# Reworking a nanobody against a YCII-related protein

The starting design is a nanobody that sits with its CDR3 loop against a largely hydrophobic patch of the target, a YCII-related domain-containing protein from Actinomycetes.

Target sequence: MKYLVMVQGTQADYASQRGDATAQPPLWTEEEIQAMFAHMGAINDDLSESGELVDMNGLLEPAKARLVSRGADGEVVITDGPYGETKEVMAGYWVVDCASLDRVTEIAARVTACPVPKGAPEYPVVIRPIGDGGGDV

Starting nanobody: QVQLQESGGGLVQPGGSLRLSCIASGRTDGIDILGWFRQVPGKERTFVSGIYTDDDDTYYVNSVKGRFTISRDRAKNTVYLQMNSLKPEDTAVYYCAAADYSKWKIYWGQGTQVTVSS

In silico complex, binder last:
Amino acid sequence: MKYLVMVQGTQADYASQRGDATAQPPLWTEEEIQAMFAHMGAINDDLSESGELVDMNGLLEPAKARLVSRGADGEVVITDGPYGETKEVMAGYWVVDCASLDRVTEIAARVTACPVPKGAPEYPVVIRPIGDGGGDV
Amino acid sequence: QVQLQESGGGLVQPGGSLRLSCIASGRTDGIDILGWFRQVPGKERTFVSGIYTDDDDTYYVNSVKGRFTISRDRAKNTVYLQMNSLKPEDTAVYYCAAADYSKWKIYWGQGTQVTVSS
Repeated sequence: MKYLVMVQGTQADYASQRGDATAQPPLWTEEEIQAMFAHMGAINDDLSESGELVDMNGLLEPAKARLVSRGADGEVVITDGPYGETKEVMAGYWVVDCASLDRVTEIAARVTACPVPKGAPEYPVVIRPIGDGGGDV
Repeated sequence: QVQLQESGGGLVQPGGSLRLSCIASGRTDGIDILGWFRQVPGKERTFVSGIYTDDDDTYYVNSVKGRFTISRDRAKNTVYLQMNSLKPEDTAVYYCAAADYSKWKIYWGQGTQVTVSS
């Protein structure tokens, strides 16, 4: 059965990880960034080896996002970089094919163990089952 | 595997200019961001500038804004850092970096020394 496993983050988190002009403490060191990426990479490698990994991506910062909607008169409305600095959005995801929700919960628990700097914001990892047409045709 | 090779470092007087180059080779089709970091001896490597590979949008640490310009030549798989109005505090080893967000990986070059002194 397939599940979506999501990590959350904010524009402020991305800025703090890079140390760019808008960054706020705690700033991430290169070693802390490498530790986070190594942790995530190890999860990806294990899931690939077990055959449970369907897809995964880290996402670029929310400032690169575009909203597309319709206005009151039916015109297409485009908004670039629509999120405030502290709005929690999906920062990355896995799609896994696992035997049970308990197994996906183990994967998500490992994701939550990702090393972060002291004082960094933490968000729950979200598991959503994927509708995969579980009734046979 | 991505390999990065920097060049263009050297000794320059305050107020001078240098252009750093970084040639990317190997499997570069998954790279989302190319950038530059710098490291002063005894300190951690810190961000300088980045460029998105899809639209060439750029971003900078505040201390170099208006003085440094990142750019790239897609045909040569090369990213540049034009450094103008150099100050002694810009003295560091400059590292090229390539980020693949789909894999949560960063690739690093070997670094090139920039020294700004009178």

Numbering runs sequentially along each chain, not by an antibody scheme. In CDR3, the binder's W104 nestles among the target's F37, M40, M56, G58, G92 and W94, while Y101 lies along target residues G58 to L60. In CDR2, D55 and D57 form salt bridges with the target's K64, and framework residue R45 pairs with the target's E30.

All structures and binding effects here are model predictions, and experiments might show something different. Each round changes the working design, meaning the best one so far.

## Round 1: Y59->E

Judged against the starting design, Y59->E is predicted to weaken binding. The binder's Y59, in CDR2, rests against the target's R18. Glutamate might seem a natural partner for arginine, but the variant has no reliable pose. Losing the ring, or adding an acid near the target's D20, could be responsible. Y59 stays.

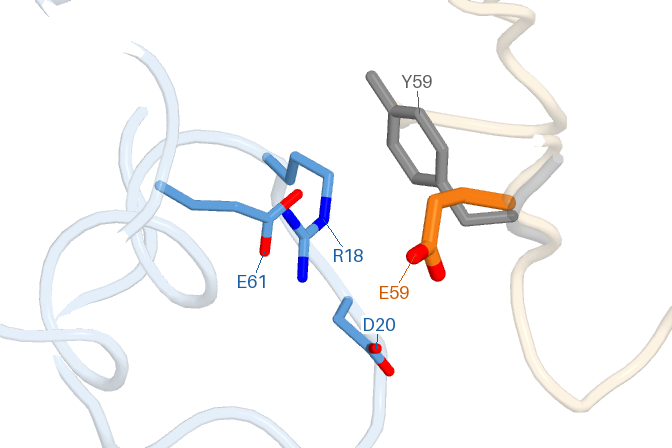
Y59->E near target R18, D20 and E61, with the old side chain gray, the new one orange and target residues blue. Throughout, dashed lines are the polar contacts of just the one model drawn; a bond that most other predictions lack is treated as absent in the text.

## Round 2: Y59->K + Y101->W

The way I read the prediction, Y59->K + Y101->W is a large gain for binding. The pose shifts. K59 hydrogen-bonds to the backbone of target R18 and forms a salt bridge with target E30. In CDR3, W101 trades the tyrosine's backbone bond with target G58 for a bond to the L59 backbone, and spreads across Y14, Q17, I33, M36 and F37.

A complementary charge and a broader ring both make chemical sense, though their contributions can't be separated. Both enter the working design.

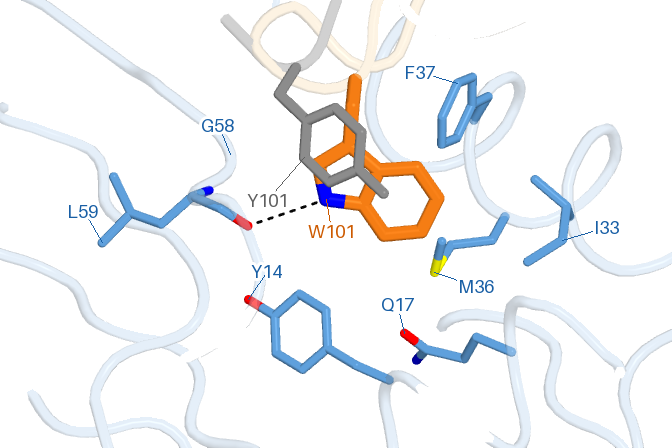
Y101->W among target Y14, Q17, I33, M36, F37, G58 and L59.

## Round 3: K103->F

With K103->F, the binder is expected to hold the target far less strongly. K103, in CDR3, hydrogen-bonds to the target's N57. Phenylalanine has no side-chain donor, and the model finds no convincing placement for this variant. The position seems to call for a polar group despite its hydrophobic neighborhood, so lysine remains.

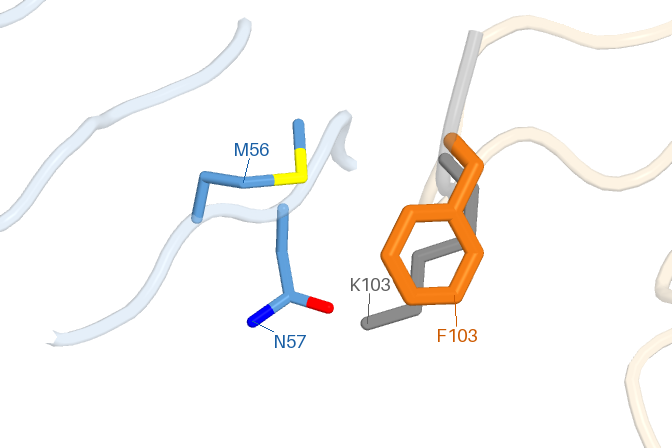
K103->F beside target M56 and N57.

## Round 4: S102->N + W104->M

The S102->N + W104->M variant is one to drop, with much weaker predicted binding. The binder's S102 pairs backbone to backbone with target G58, and W104 fills the pocket around target F37, M40, M56 and W94. After the changes, the pose is uncertain. Methionine probably fills that space poorly, but asparagine could also disturb the loop.

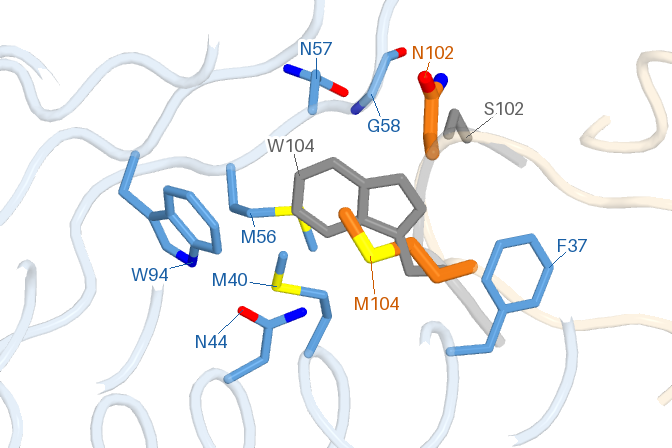
W104->M and S102->N with target F37, M40, N44, M56, N57, G58 and W94.

## Round 5: D32->E + Y52->W

The modelled grip of D32->E + Y52->W is about the same as before. In CDR1, the longer E32 reaches target L60, which aspartate only grazes. In CDR2, W52 still leans on target R18 but lacks tyrosine's hydrogen bond to its backbone. The binder's D54 also ends up near the like-charged target E61. Small gains and losses may cancel, and neither change is kept.

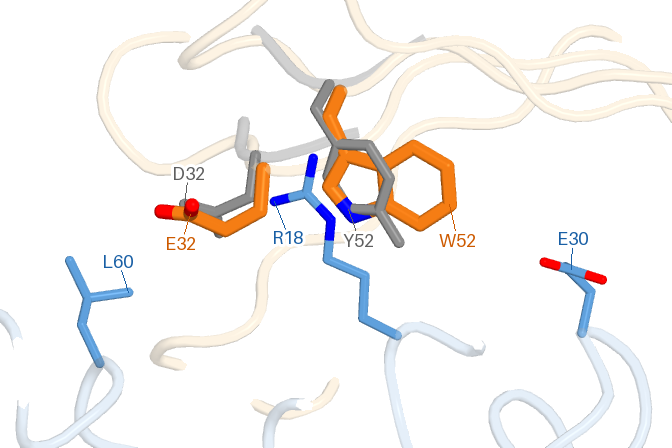
Y52->W and D32->E with target R18, E30 and L60.

## Round 6: A99->R

Compared with the working design, A99->R improves predicted binding. Alanine at this CDR3 position scarcely reaches the target's F37. Arginine lays its long chain against target I33 and F37 and forms a salt bridge with E30, suiting a spot where hydrophobic surface borders an acid.

That apparently outweighs losing the binder's Y52 hydrogen bond and W101's contacts with target Q17 and M36. R99 is carried forward.

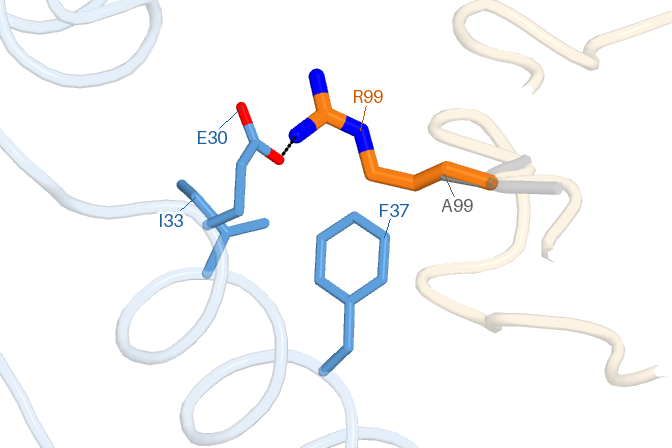
A99->R against target E30, I33 and F37.

## Round 7: R99->H + K105->I

As I read the model, R99->H + K105->I is a loss for binding. The shorter histidine gives up the salt bridge to target E30 and only brushes I33 and F37. At CDR3 position 105, isoleucine makes as little contact with target F37 as lysine does. The binder's D54 and D57 also sit near target acids. Losing arginine's reach and charge is a plausible cause, and the pair is discarded.

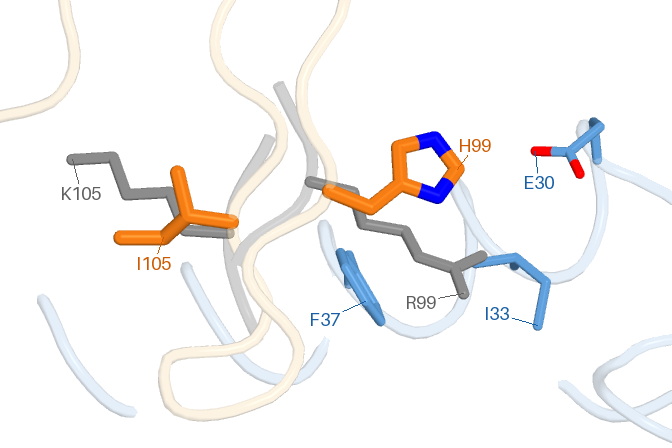
R99->H and K105->I near target E30, I33 and F37.

## Round 8: Y52->D + W101->Y

Given Y52->D + W101->Y, the binder should attach far more weakly, according to the model. D52 loses touch with target R18, and the salt bridges that binder D55 and D57 make to R18 in the current pose disappear too. Y101 gains a hydrogen bond to target Q17 but loses I33 and the bond to the L59 backbone. With both loops affected, neither change can take all the blame. Both are rejected.

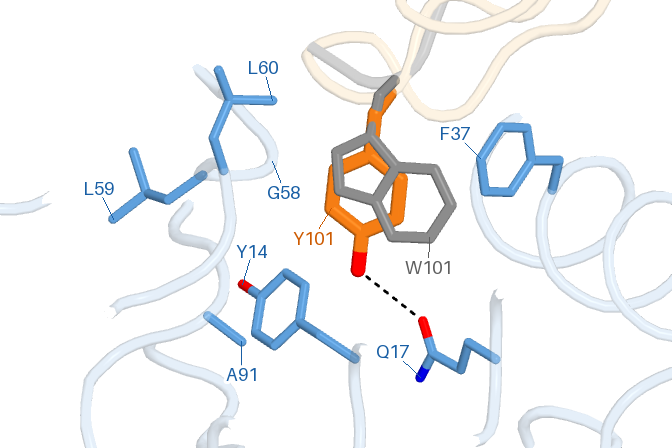
W101->Y with target Y14, Q17, F37, G58, L59, L60 and A91.

## Round 9: D55->H

The D55->H variant is set aside, as it is predicted to bind less well. Histidine finds no lasting contact in place of aspartate's salt bridge to target R18, and the neighboring D57 loses its bridge as well. The binder's D32 picks up R18 instead, but that seems not to replace the paired CDR2 acids.

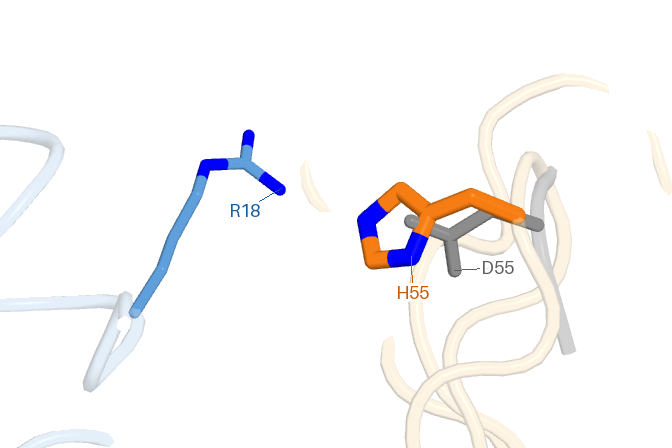
D55->H beside target R18.

## Round 10: W101->I + W104->N

With W101->I + W104->N, the computed grip is far looser than before. These CDR3 tryptophans cover much of the target's hydrophobic patch, W101 around Y14, I33 and F37, and W104 around V7, M40, M56 and W94. Without them, no dependable pose emerges. Both replacements are smaller and asparagine is polar, so the patch is probably left poorly covered. The tryptophans stay.

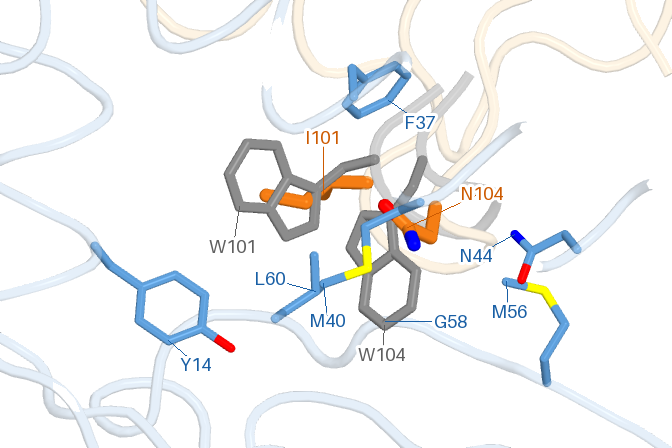
W104->N and W101->I with target Y14, F37, M40, N44, M56, G58 and L60.

## Round 11: K59->Y + K105->R

Measured only in the model, against the working design, K59->Y + K105->R diminishes binding. Y59 contacts and hydrogen-bonds to target E30, but gives up lysine's bond to the R18 backbone. R105 reaches a new salt bridge with target D45. Removing a positive charge near E30 may cost more than that bridge returns, though the contacts alone don't settle it. The pair is not adopted.

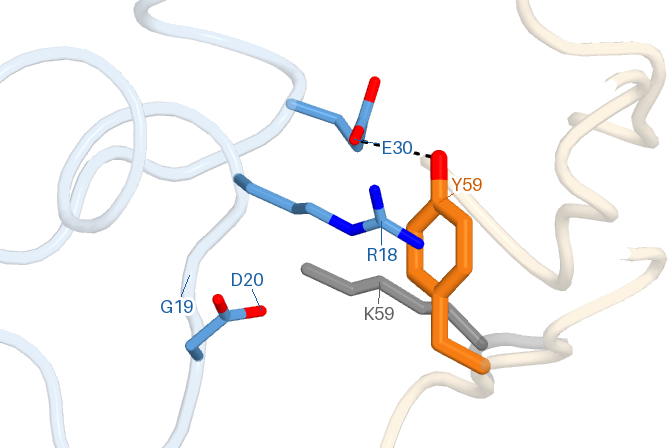
K59->Y near target R18, G19, D20 and E30.

## Round 12: D54->Y

To my eye, the prediction makes D54->Y a loss for binding. In the working design, this CDR2 aspartate forms a salt bridge with target K64. Tyrosine rests against target L60 instead. The charge pair appears to be worth more than the added hydrophobic contact, so D54 stays.

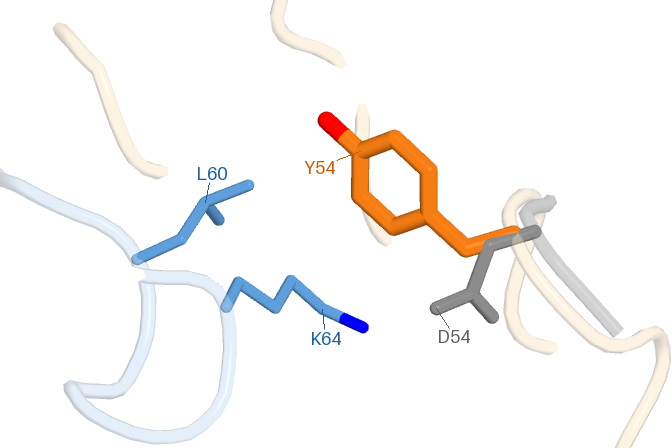
D54->Y with target L60 and K64.

## Round 13: Y52->R + W101->K

If the binder takes Y52->R + W101->K, its predicted binding falls sharply. R52 forms a salt bridge with target D20, but puts a positive charge beside target R18, which loses its bridges to binder D55 and D57. Of tryptophan's contacts, K101 retains only target Y14. Charge repulsion and uncovered hydrophobic surface probably both contribute, and the working design stands.

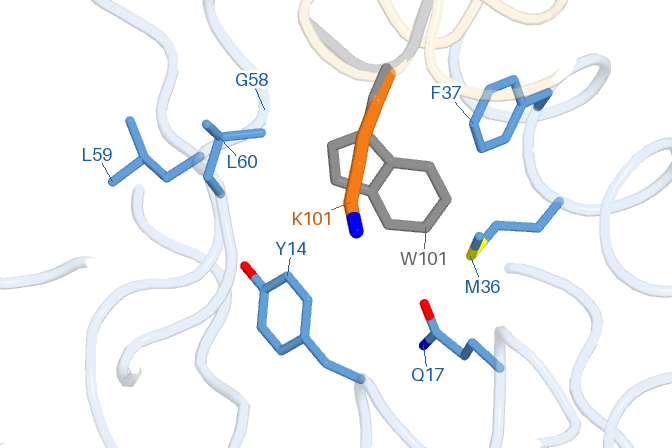
W101->K with target Y14, Q17, M36, F37, G58, L59 and L60.

## Round 14: K105->R + I106->S

The K105->R + I106->S variant is a keeper, predicted to bind better. R105 again pairs with target D45. Next to it in CDR3, serine replaces isoleucine's packing on target Q34 and F37 with a hydrogen bond to Q34. The binder's own framework F37 now meets Q34 too, perhaps because serine leaves room.

Since K105->R also appears in the weaker variant of round 11, the credit belongs to the pair, and both changes go forward.

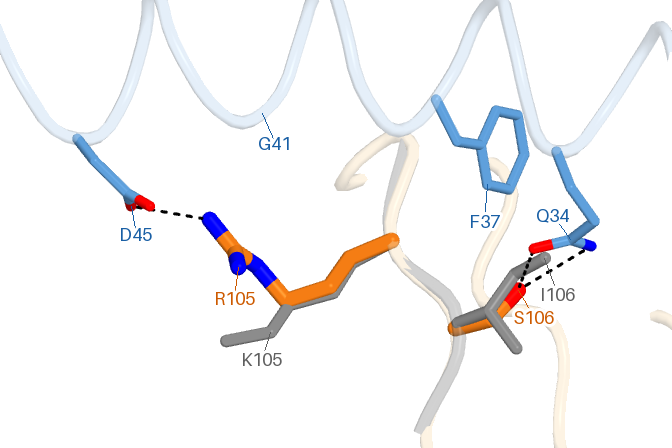
I106->S and K105->R with target Q34, F37, G41 and D45.

## Round 15: Y52->L + D100->Q

The predicted hold of Y52->L + D100->Q is looser than before. Leucine fails to stay on target R18, and binder D55 and D57 again lose their bridges to it. Position 100 in CDR3 only skims target F37 with either side chain. This suggests that a ring at 52 helps position R18 for the acids, although Q100 may play a part. Neither change is retained.

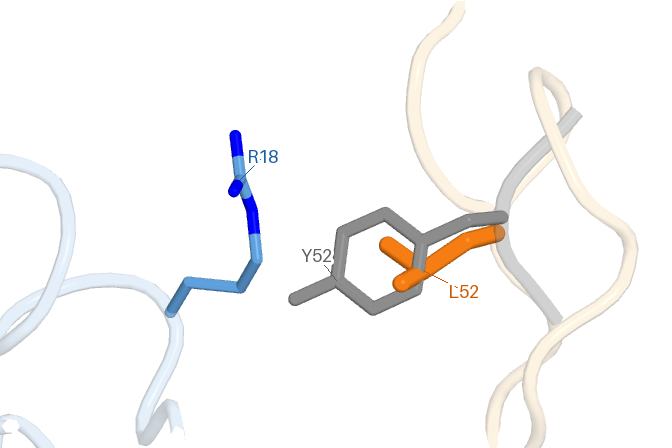
Y52->L beside target R18.

## Round 16: S106->K

Set against the working design, S106->K greatly reduces predicted binding. Lysine loses serine's hydrogen bond to target Q34 and makes only glancing contact with E30, Q34 and F37. The binder's framework F37 and W108 both come off Q34, and W104 loses target V7. A long, charged side chain seems to unsettle the packing here, so serine stays.

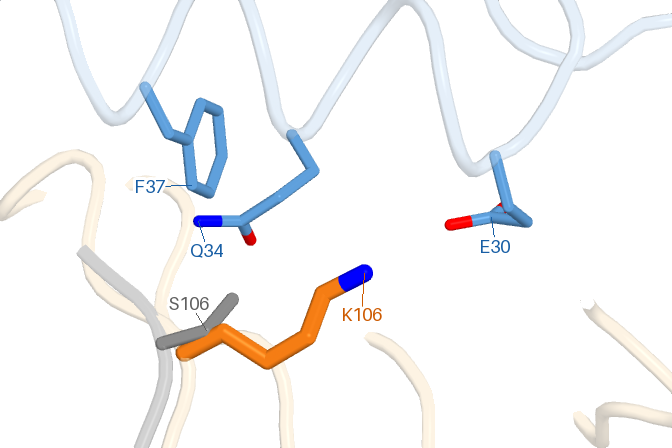
S106->K near target E30, Q34 and F37.

## Round 17: D55->Y + R99->Y

I read D55->Y + R99->Y as a large predicted loss for binding. Y55 hydrogen-bonds to target K64, but neither it nor binder D57 bridges to R18. Y99 preserves the packing on target I33 and F37 without the salt bridge to E30. The rings apparently can't make up for the missing charge pairs, and both are dropped.

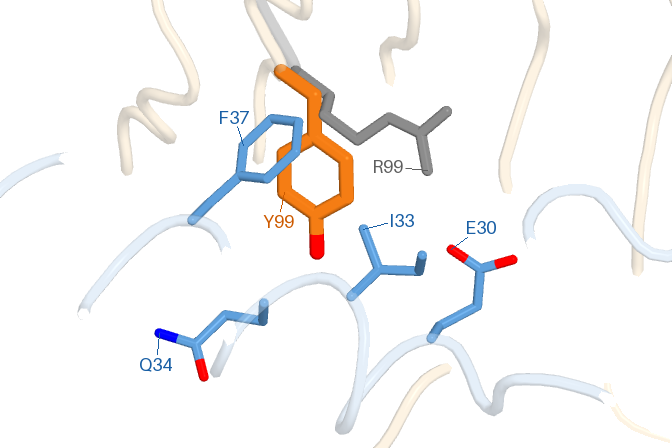
R99->Y with target E30, I33, Q34 and F37.

## Round 18: D57->N + R99->L

Changed by D57->N + R99->L, the binder is expected to bind less strongly. Asparagine resembles aspartate in shape but lacks its charge, and hardly engages target R18. Leucine keeps contact with target F37 while losing I33 and E30. Each change removes a salt bridge, so either could explain the decline. The working design is unchanged.

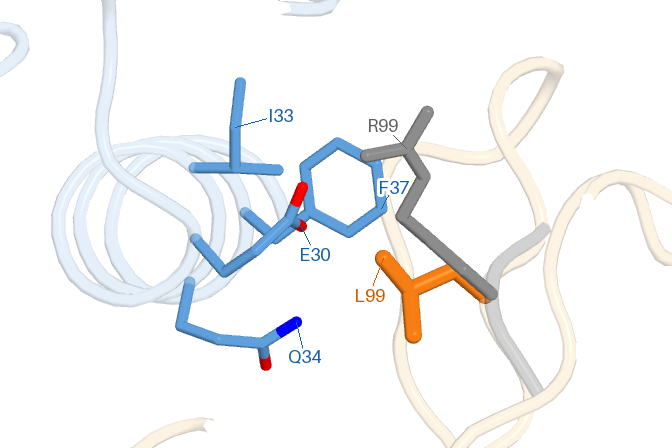
R99->L with target E30, I33, Q34 and F37.

## The final design

The best design is the one from round 14, carrying Y59->K + A99->R + Y101->W + K105->R + I106->S. Its interface is modelled with confidence, and it is predicted to bind far better than the start.

Final nanobody: QVQLQESGGGLVQPGGSLRLSCIASGRTDGIDILGWFRQVPGKERTFVSGIYTDDDDTKYVNSVKGRFTISRDRAKNTVYLQMNSLKPEDTAVYYCAARDWSKWRSYWGQGTQVTVSS

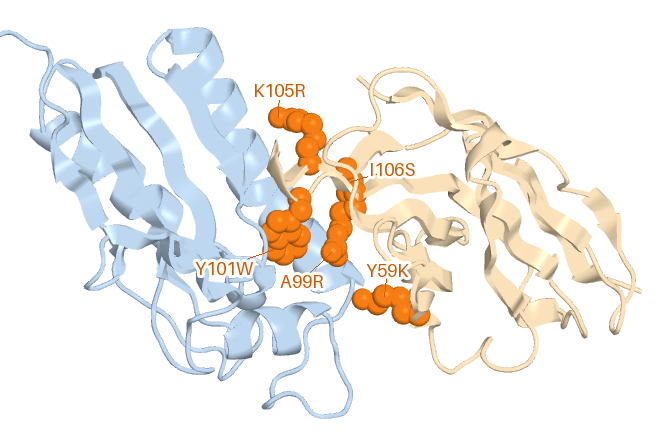
The whole final complex, with the target pale blue, the binder pale orange and side chains that differ from the start as orange spheres.

## What this target wants from a binder

At the center, the predictions favor large aromatic side chains. The binder's W104 fills the pocket lined by target V7, F37, M40, M56 and W94, while W101 covers I33, M36 and F37. Between them, S102 pairs with the target backbone at G58, and position 103 prefers lysine to phenylalanine.

Around that core, they favor matched charges: binder K59 and R99 for target E30, D55 and D57 for R18, D54 for K64, and possibly R105 for D45. An aromatic ring at binder position 52 appears to support the network around R18, and a small polar residue at 106 suits target Q34.

The predictions argue against shrinking the tryptophans, putting an acid at 59 or a lysine at 106, and placing a positive charge at 52 beside the target's R18. They also discourage trading the interface salt bridges for neutral side chains, even ones that find new contacts of their own.